# Mutating a minibinder against an archaeal ferredoxin subunit

The target is a Nitrososphaerota protein annotated as the ferredoxin subunit of nitrite reductase and ring-hydroxylating dioxygenase, or possibly one domain of it. Its binding site combines a largely hydrophobic helix with loops bearing serines, prolines and aromatic rings.

Target sequence: MKEEASVQGKSVEVARMQEIPAGKIKHVEVDGKEIAVANIDGKYYAFDDRCGHSSARLSMGTINGNVVTCPFHGAQFDCTTGRKVRDANTVAPPTDGLPDVWKKNVEYAYNILSYIKTYDQKTYGVTVEGDRIKVSLLPAAVSR

The binder has 63 residues and three helices.

Starting binder: QDNLSYFEFEELLAASLETIYDMRKAGASDSDMRAFADMILEMYKDVKQYDEIRAFLEWLLNQ

Predicted complex (target, then binder):
């Protein structure tokens, strides 16, 4: 009996196995949370889809081995643990040629992003029942 | 129907510029850069800023 997961948390079907081939990531929304579900060699892992550096979606990125690369600034995370394995690259390209309508927006974003740290992704428990992939939305741990 | 916050919009523009700039430096094809832009547009197809995002991406692709 899977007492602790089924008693303490909410488990929600988010996909069928055929929806997420090996090496792919699917964006899902569960109770207002944006979650990425990755298939790595037939095992499924779930983590916050929002990149730990910015508002990018990791599900739009690429996977190589266990590592997902964020599509915006190249931060890298281990899909199995959520831990950061490479910081985002925030070196701005030249903006001199940008139309004025957008230049201020882009320059402001780079300025702010240069002060933002890349954080580990929160992960979620995954269970597979038959061909159904379920994600557990457990309460945040209070212990350290 | 949804909105990006003002900063999320600015961040998207900045990231798109960086990505296209880096792709050009690496010798990426026009079709590869178009594929990136199409990905962004699909991701944000329902936000109220969609038309401005599209206008920015089209400007980037034509440089």
């Amino acid at each position: 009996m899977k007492e602790e997961a089924s008693v303490q948390g909410k488990s929600v079907e988010v996909a069928r196995m055929q929806e997420i081939p090996a090496g792919k990531i699917k964006h899902v929304e569960v109770d207002g949370k944006e979650i990425a579900v990755a298939n790595i060699d037939g095992k499924y892992y779930a983590f916050d889809d929002r990149c730990g550096h910015s508002s990018a979606r990791l599900s739009m990125g690429t996977i190589n081995g266990n590592v997902v690369t964020c599509p915006f600034h190249g931060a890298q995370f281990d899909c199995t643990t959520g831990r950061k394995v490479r910081d985002a690259n925030t070196v701005a390209p030249p903006t001199d040629g940008l139309p004025d309508v957008w230049k201020k927006n882009v320059e402001y974003a780079y300025n702010i992003l240069s002060y933002i740290k890349t954080y580990d992704q929160k992960t979620y428990g995954v269970t597979v029942e038959g061909d159904r992939i379920k994600v557990s939305l457990l309460p945040a741990a209070v212990s350290r | 129907q949804d909105n990006l916050s003002y900063f999320e919009f600015e961040e998207l523009l900045a990231a798109s510029l960086e990505t296209i700039y880096d792709m050009r430096k690496a010798g990426a094809s026009d079709s590869d850069m178009r594929a990136f832009a199409d990905m962004i547009l699909e991701m944000y197809k329902d936000v109220k800023q969609y038309d401005e995002i599209r206008a920015f991406l089209e400007w980037l692709l034509n440089q």

All structures and outcomes here are computed, and none was measured. Each trial mutates the running best, initially the starting binder, and is compared with it.

## Trial 1: Met39Phe

Met39, on binder helix 2, rests against target Met60. What happens with phenylalanine there?

Result: Predicted affinity is about unchanged, and methionine stays. The ring only grazes Met60, suggesting that this contact contributes little.

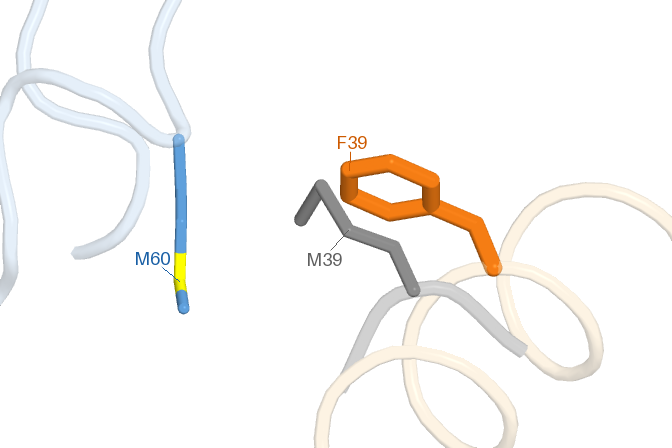
Met39Phe beside target Met60, with the old side chain gray, the new one orange and the target blue. In every panel, a dashed line is a polar contact in that particular model; the description keeps to bonds found in a majority of the models.

## Trial 2: Glu11Phe

On binder helix 1, Glu11 hydrogen-bonds to the target's loop residues Ser54 and Ser55 and touches Leu113. How does an aromatic ring compare?

Result: The variant comes out behind in the prediction, with no reliable placement on the target. Phenylalanine cannot make those hydrogen bonds, which is a likely cause.

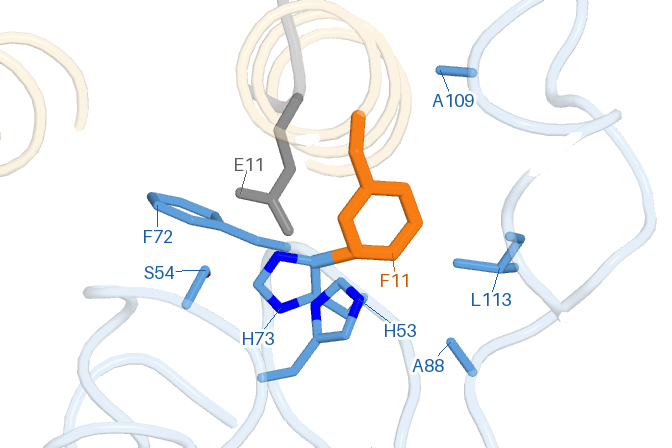
Glu11Phe with target Ser54, Phe72, His73 and Leu113.

## Trial 3: Glu18Arg

Glu18, on binder helix 1, hydrogen-bonds to target His73 and Tyr110 and lies against Pro93. What does reversing its charge with arginine do?

Result: The mutation is expected to enhance affinity greatly and joins the running best. Arg18 keeps the Pro93 contact and trades the old hydrogen bonds for one to the backbone of target Val91. Its long side chain, a hydrogen-bond donor, probably suits an exposed carbonyl in this loop.

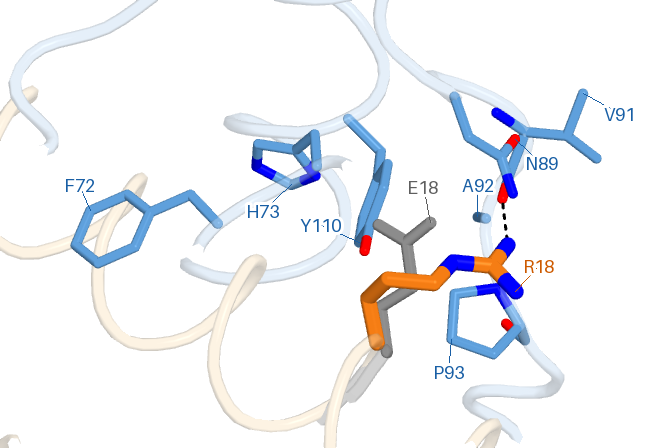
Glu18Arg among target His73, Val91, Pro93 and Tyr110.

## Trial 4: Glu11Ile

Binder Glu11 now touches target Phe72 as well as Leu113, and still bonds to Ser54 and Ser55. How does isoleucine fare?

Result: It falls behind in the prediction. Ile11 touches only Leu113, and binder Phe7 loses three target partners while gaining Ile116. Binder Ile40 reaches Phe72, but the new packing apparently cannot replace the serine hydrogen bonds.

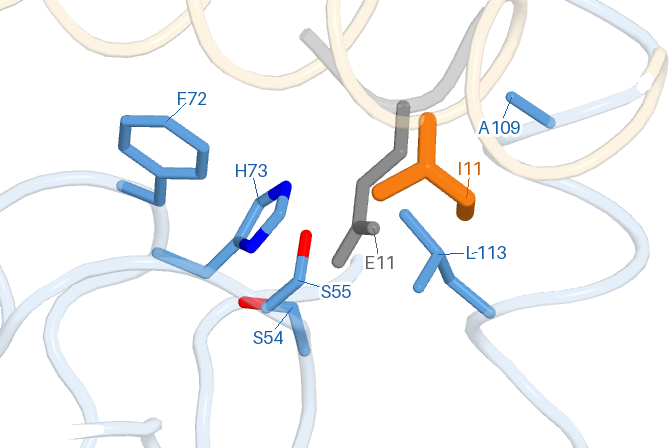
Glu11Ile with target Ser54, Ser55, Phe72 and Leu113.

## Trial 5: Trp59Tyr

Trp59, on binder helix 3, lies against target Gly97, Leu98, Pro99 and Trp102. What changes with tyrosine?

Result: The two come out about level in the prediction, so tryptophan stays. Tyr59 hydrogen-bonds to the Gly97 backbone and keeps the other contacts, so either ring seems able to cover this patch.

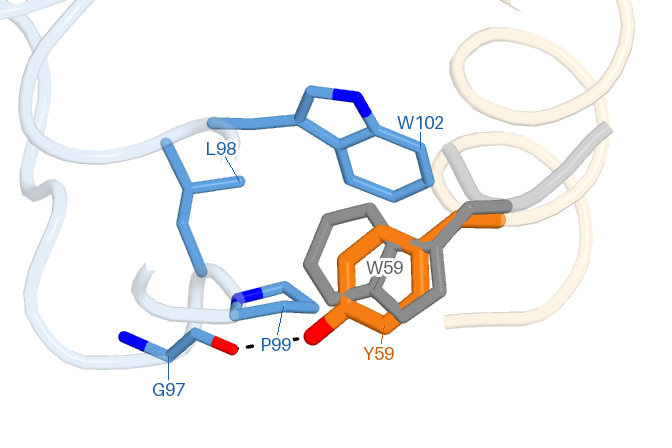
Trp59Tyr with target Gly97, Leu98, Pro99 and Trp102.

## Trial 6: Ala14Arg

Midway along binder helix 1, Ala14 touches target Tyr110 and hydrogen-bonds to it through its own backbone. What does arginine do here?

Result: It is expected to reduce affinity sharply, and no dependable bound arrangement emerges. A long, charged side chain probably lacks room so near the target helix.

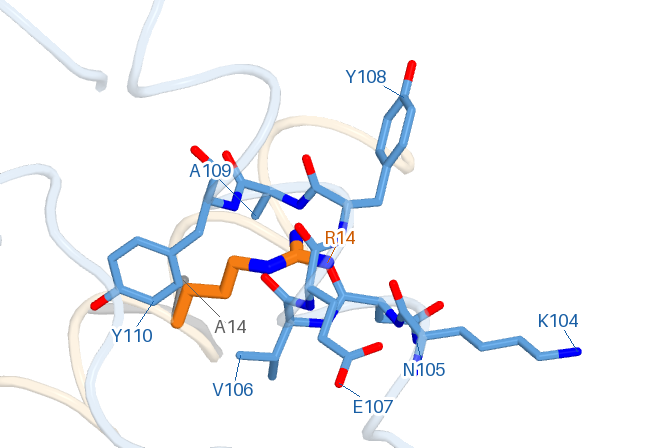
Ala14Arg laid onto the earlier design's pose, with target Val106, Ala109 and Tyr110.

## Trial 7: Phe36Leu

Phe36, on binder helix 2, only brushes target Pro71. Does a change to leucine matter?

Result: Leucine comes out behind in the prediction. It makes no consistent target contact, and binder Phe7 loses target Tyr108. These small changes do not clearly explain the outcome.

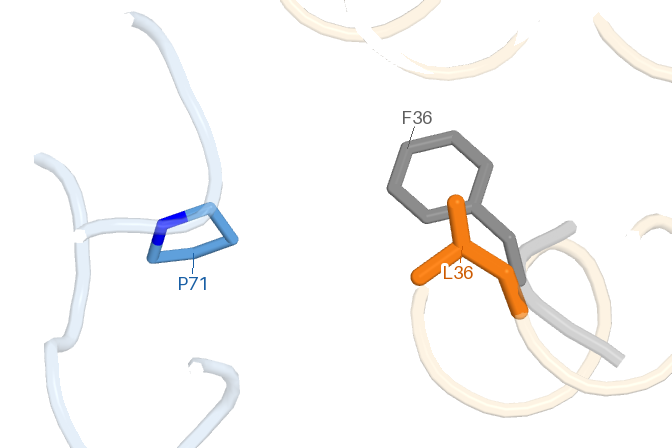
Phe36Leu near target Pro71.

## Trial 8: Phe56Trp

Phe56, on binder helix 3, nestles against target Leu98 and Trp102. What is the effect of tryptophan's larger ring system?

Result: A large reduction in affinity is expected, and the binder's position becomes uncertain. The site may require the particular size and shape of phenylalanine.

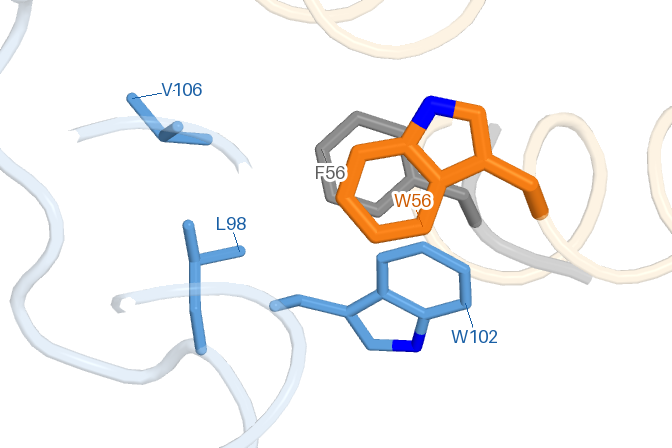
Phe56Trp with target Leu98, Trp102 and Val106.

## Trial 9: Tyr6Pro

Near the start of binder helix 1, Tyr6 hydrogen-bonds to target Asn105. How does proline compare?

Result: Predicted affinity holds about steady, and tyrosine is kept. Pro6 has no lasting target contact, so the bond appears dispensable. Helices also often tolerate proline in their first turn.

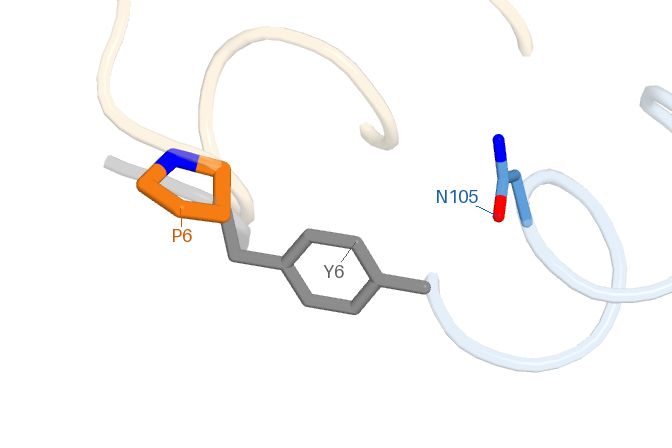
Tyr6Pro near target Asn105.

## Trial 10: Phe56Leu

Leucine is smaller than binder Phe56 but still hydrophobic. How does it fare in that ring's place against target Leu98 and Trp102?

Result: The variant lands far behind in the prediction and cannot be placed with confidence. With both larger and smaller replacements disfavored, shape seems to matter beyond hydrophobicity, whether for meeting the target or supporting the binder's fold.

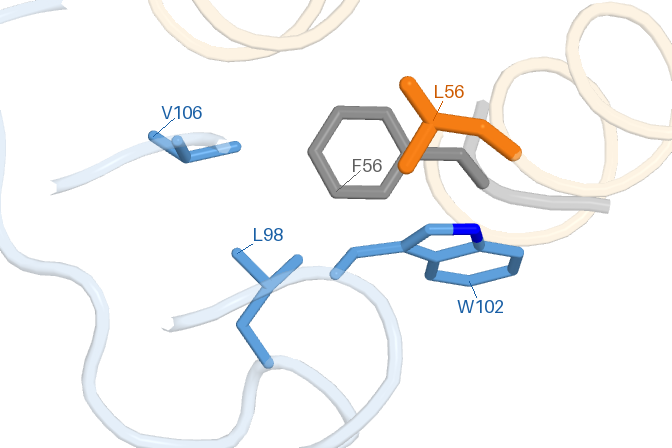
Phe56Leu with target Leu98, Trp102 and Val106.

## Trial 11: Tyr21Phe

Tyr21, on binder helix 1, sits against target Pro93 and Pro94. What follows from removing its hydroxyl?

Result: The mutation is expected to reduce affinity. Phe21 touches the same prolines, so the contacts leave the difference unexplained.

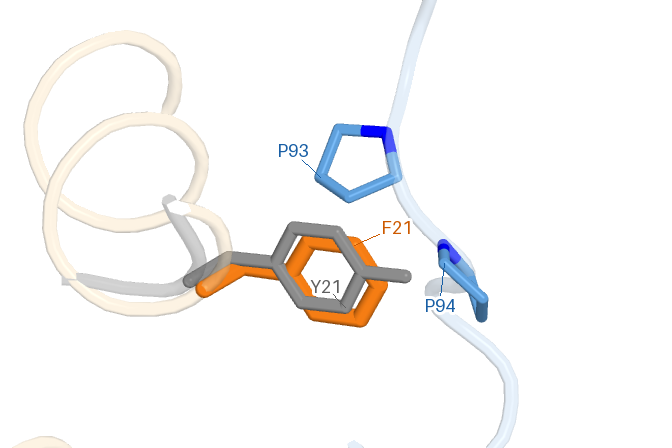
Tyr21Phe beside target Pro93 and Pro94.

## Trial 12: Ala15Leu

Ala15, on binder helix 1, meets target Phe72. What does leucine's added bulk do?

Result: The prediction puts it far behind. Leu15 still touches Phe72, but binder Leu12 loses that contact and binder Glu11 no longer packs against target Ser54. The larger side chain may wedge the helix away from these loops.

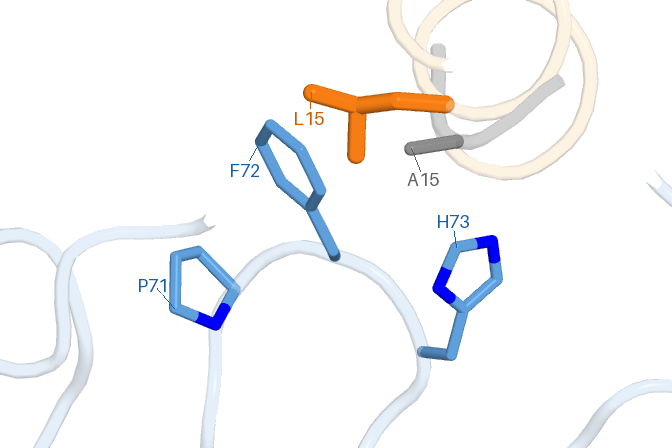
Ala15Leu with target Pro71, Phe72 and His73.

## Trial 13: Glu11Asp

Binder Glu11 bonds to target Ser54 and Ser55 and touches Phe72 and Leu113. How does aspartate, one carbon shorter, compare?

Result: It comes out ahead in the prediction and is carried forward with Arg18. Asp11 gives up Leu113 but keeps the serine bonds and adds one to target His73. The shorter acid probably fits this polar cluster more closely. Elsewhere, binder Glu10 replaces Tyr6 in bonding to target Asn105, and binder Phe7 loses target Tyr108.

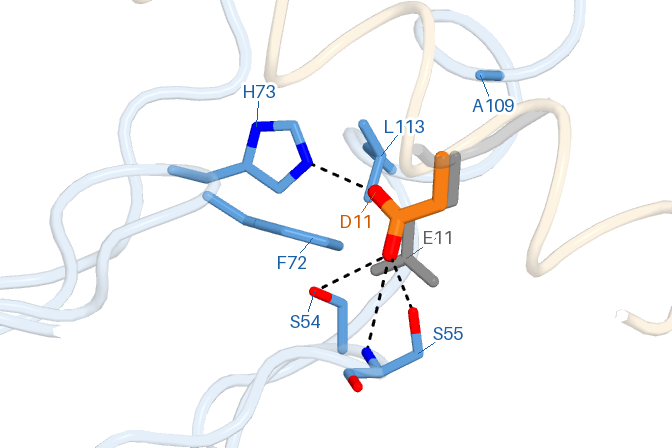
Glu11Asp with target Ser54, Ser55, Phe72 and His73.

## Trial 14: Glu10Ala

Glu10, on binder helix 1, hydrogen-bonds to target Asn105 and leans on it and Tyr108. What happens when it is trimmed to alanine?

Result: The change is expected to enhance affinity and enters the running best. Ala10 loses the bond but touches both residues. Binder Phe7 regains Tyr108, and binder Phe9 and Leu13 reach Asn105, suggesting that a small side chain lets the helices settle together.

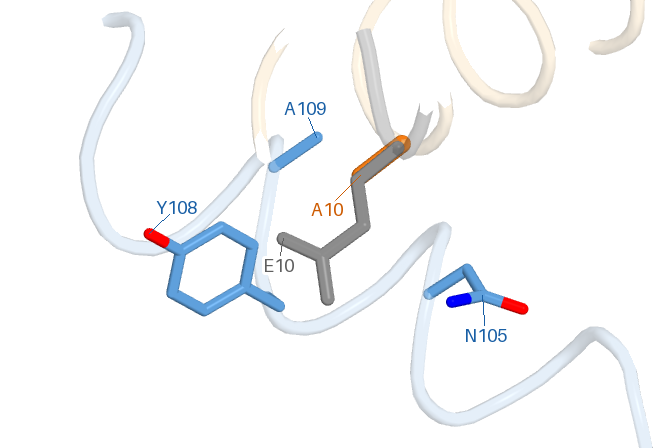
Glu10Ala with target Asn105, Tyr108 and Ala109.

## Trial 15: Ala14Gly

Binder Ala14 now touches target Val106 and Tyr110, with its backbone bonded to the latter. What does removing its methyl group do?

Result: Glycine comes out behind in the prediction. The backbone bond survives, but the packing disappears, and binder Leu17 loses target Leu98. Alanine probably fills a shallow space, and it also stabilizes helices better than glycine.

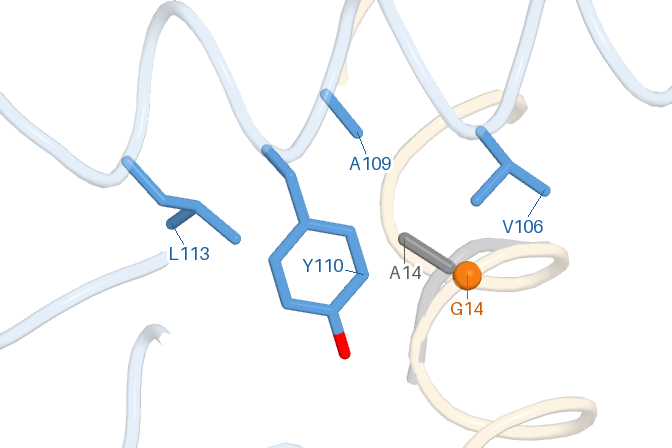
Ala14Gly with target Val106, Ala109, Tyr110 and Leu113.

## Trial 16: Ala10Met

Binder Ala10 rests against target Asn105 and Tyr108. How does a long, flexible methionine fare?

Result: Methionine is expected to reduce affinity, so alanine stays. Met10 keeps both partners, but binder Phe7, Phe9 and Leu13 lose target Tyr108, Asn105 and Trp102, respectively. As with glutamate, length here seems to hinder the neighbors' packing.

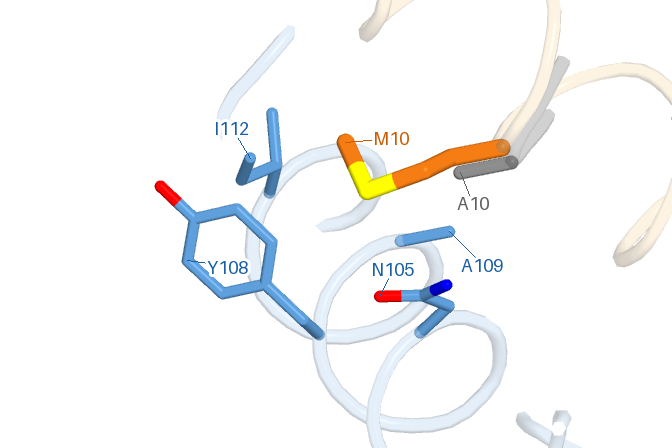
Ala10Met with target Asn105, Tyr108, Ala109 and Ile112.

## Glu10Ala/Glu11Asp/Glu18Arg

The best design overall carries these three helix 1 mutations. It comes out far ahead of the starting binder in the prediction, with a confidently modelled interface.

Final binder: QDNLSYFEFADLLAASLRTIYDMRKAGASDSDMRAFADMILEMYKDVKQYDEIRAFLEWLLNQ

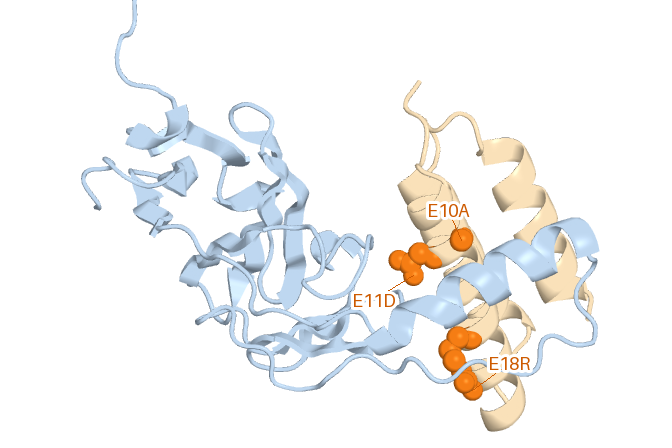
The final complex, with the target pale blue, the binder pale orange and the Glu10Ala/Glu11Asp/Glu18Arg side chains as orange spheres.

## What this target wants from a binder

Binder helix 1 carries most of the interface. The predictions favor a short acid at position 11 for target Ser54, Ser55 and His73, and arginine at 18 for the target's Val91 backbone. They favor alanine at binder positions 10 and 14, facing the target helix, and at 15, facing target Phe72.

Aromatic binder residues complete the surface: preferably tyrosine at 21 against target Pro93 and Pro94, phenylalanine at 56 against target Trp102, and tryptophan or tyrosine at 59. Phenylalanine is also preferred to leucine at 36, while positions 6 and 39 each tolerate the one replacement tried.

The predictions argue against hydrophobic residues at binder position 11, long side chains at 10, 14 or 15, glycine at 14, removing the hydroxyl at 21, and resizing Phe56 in either direction.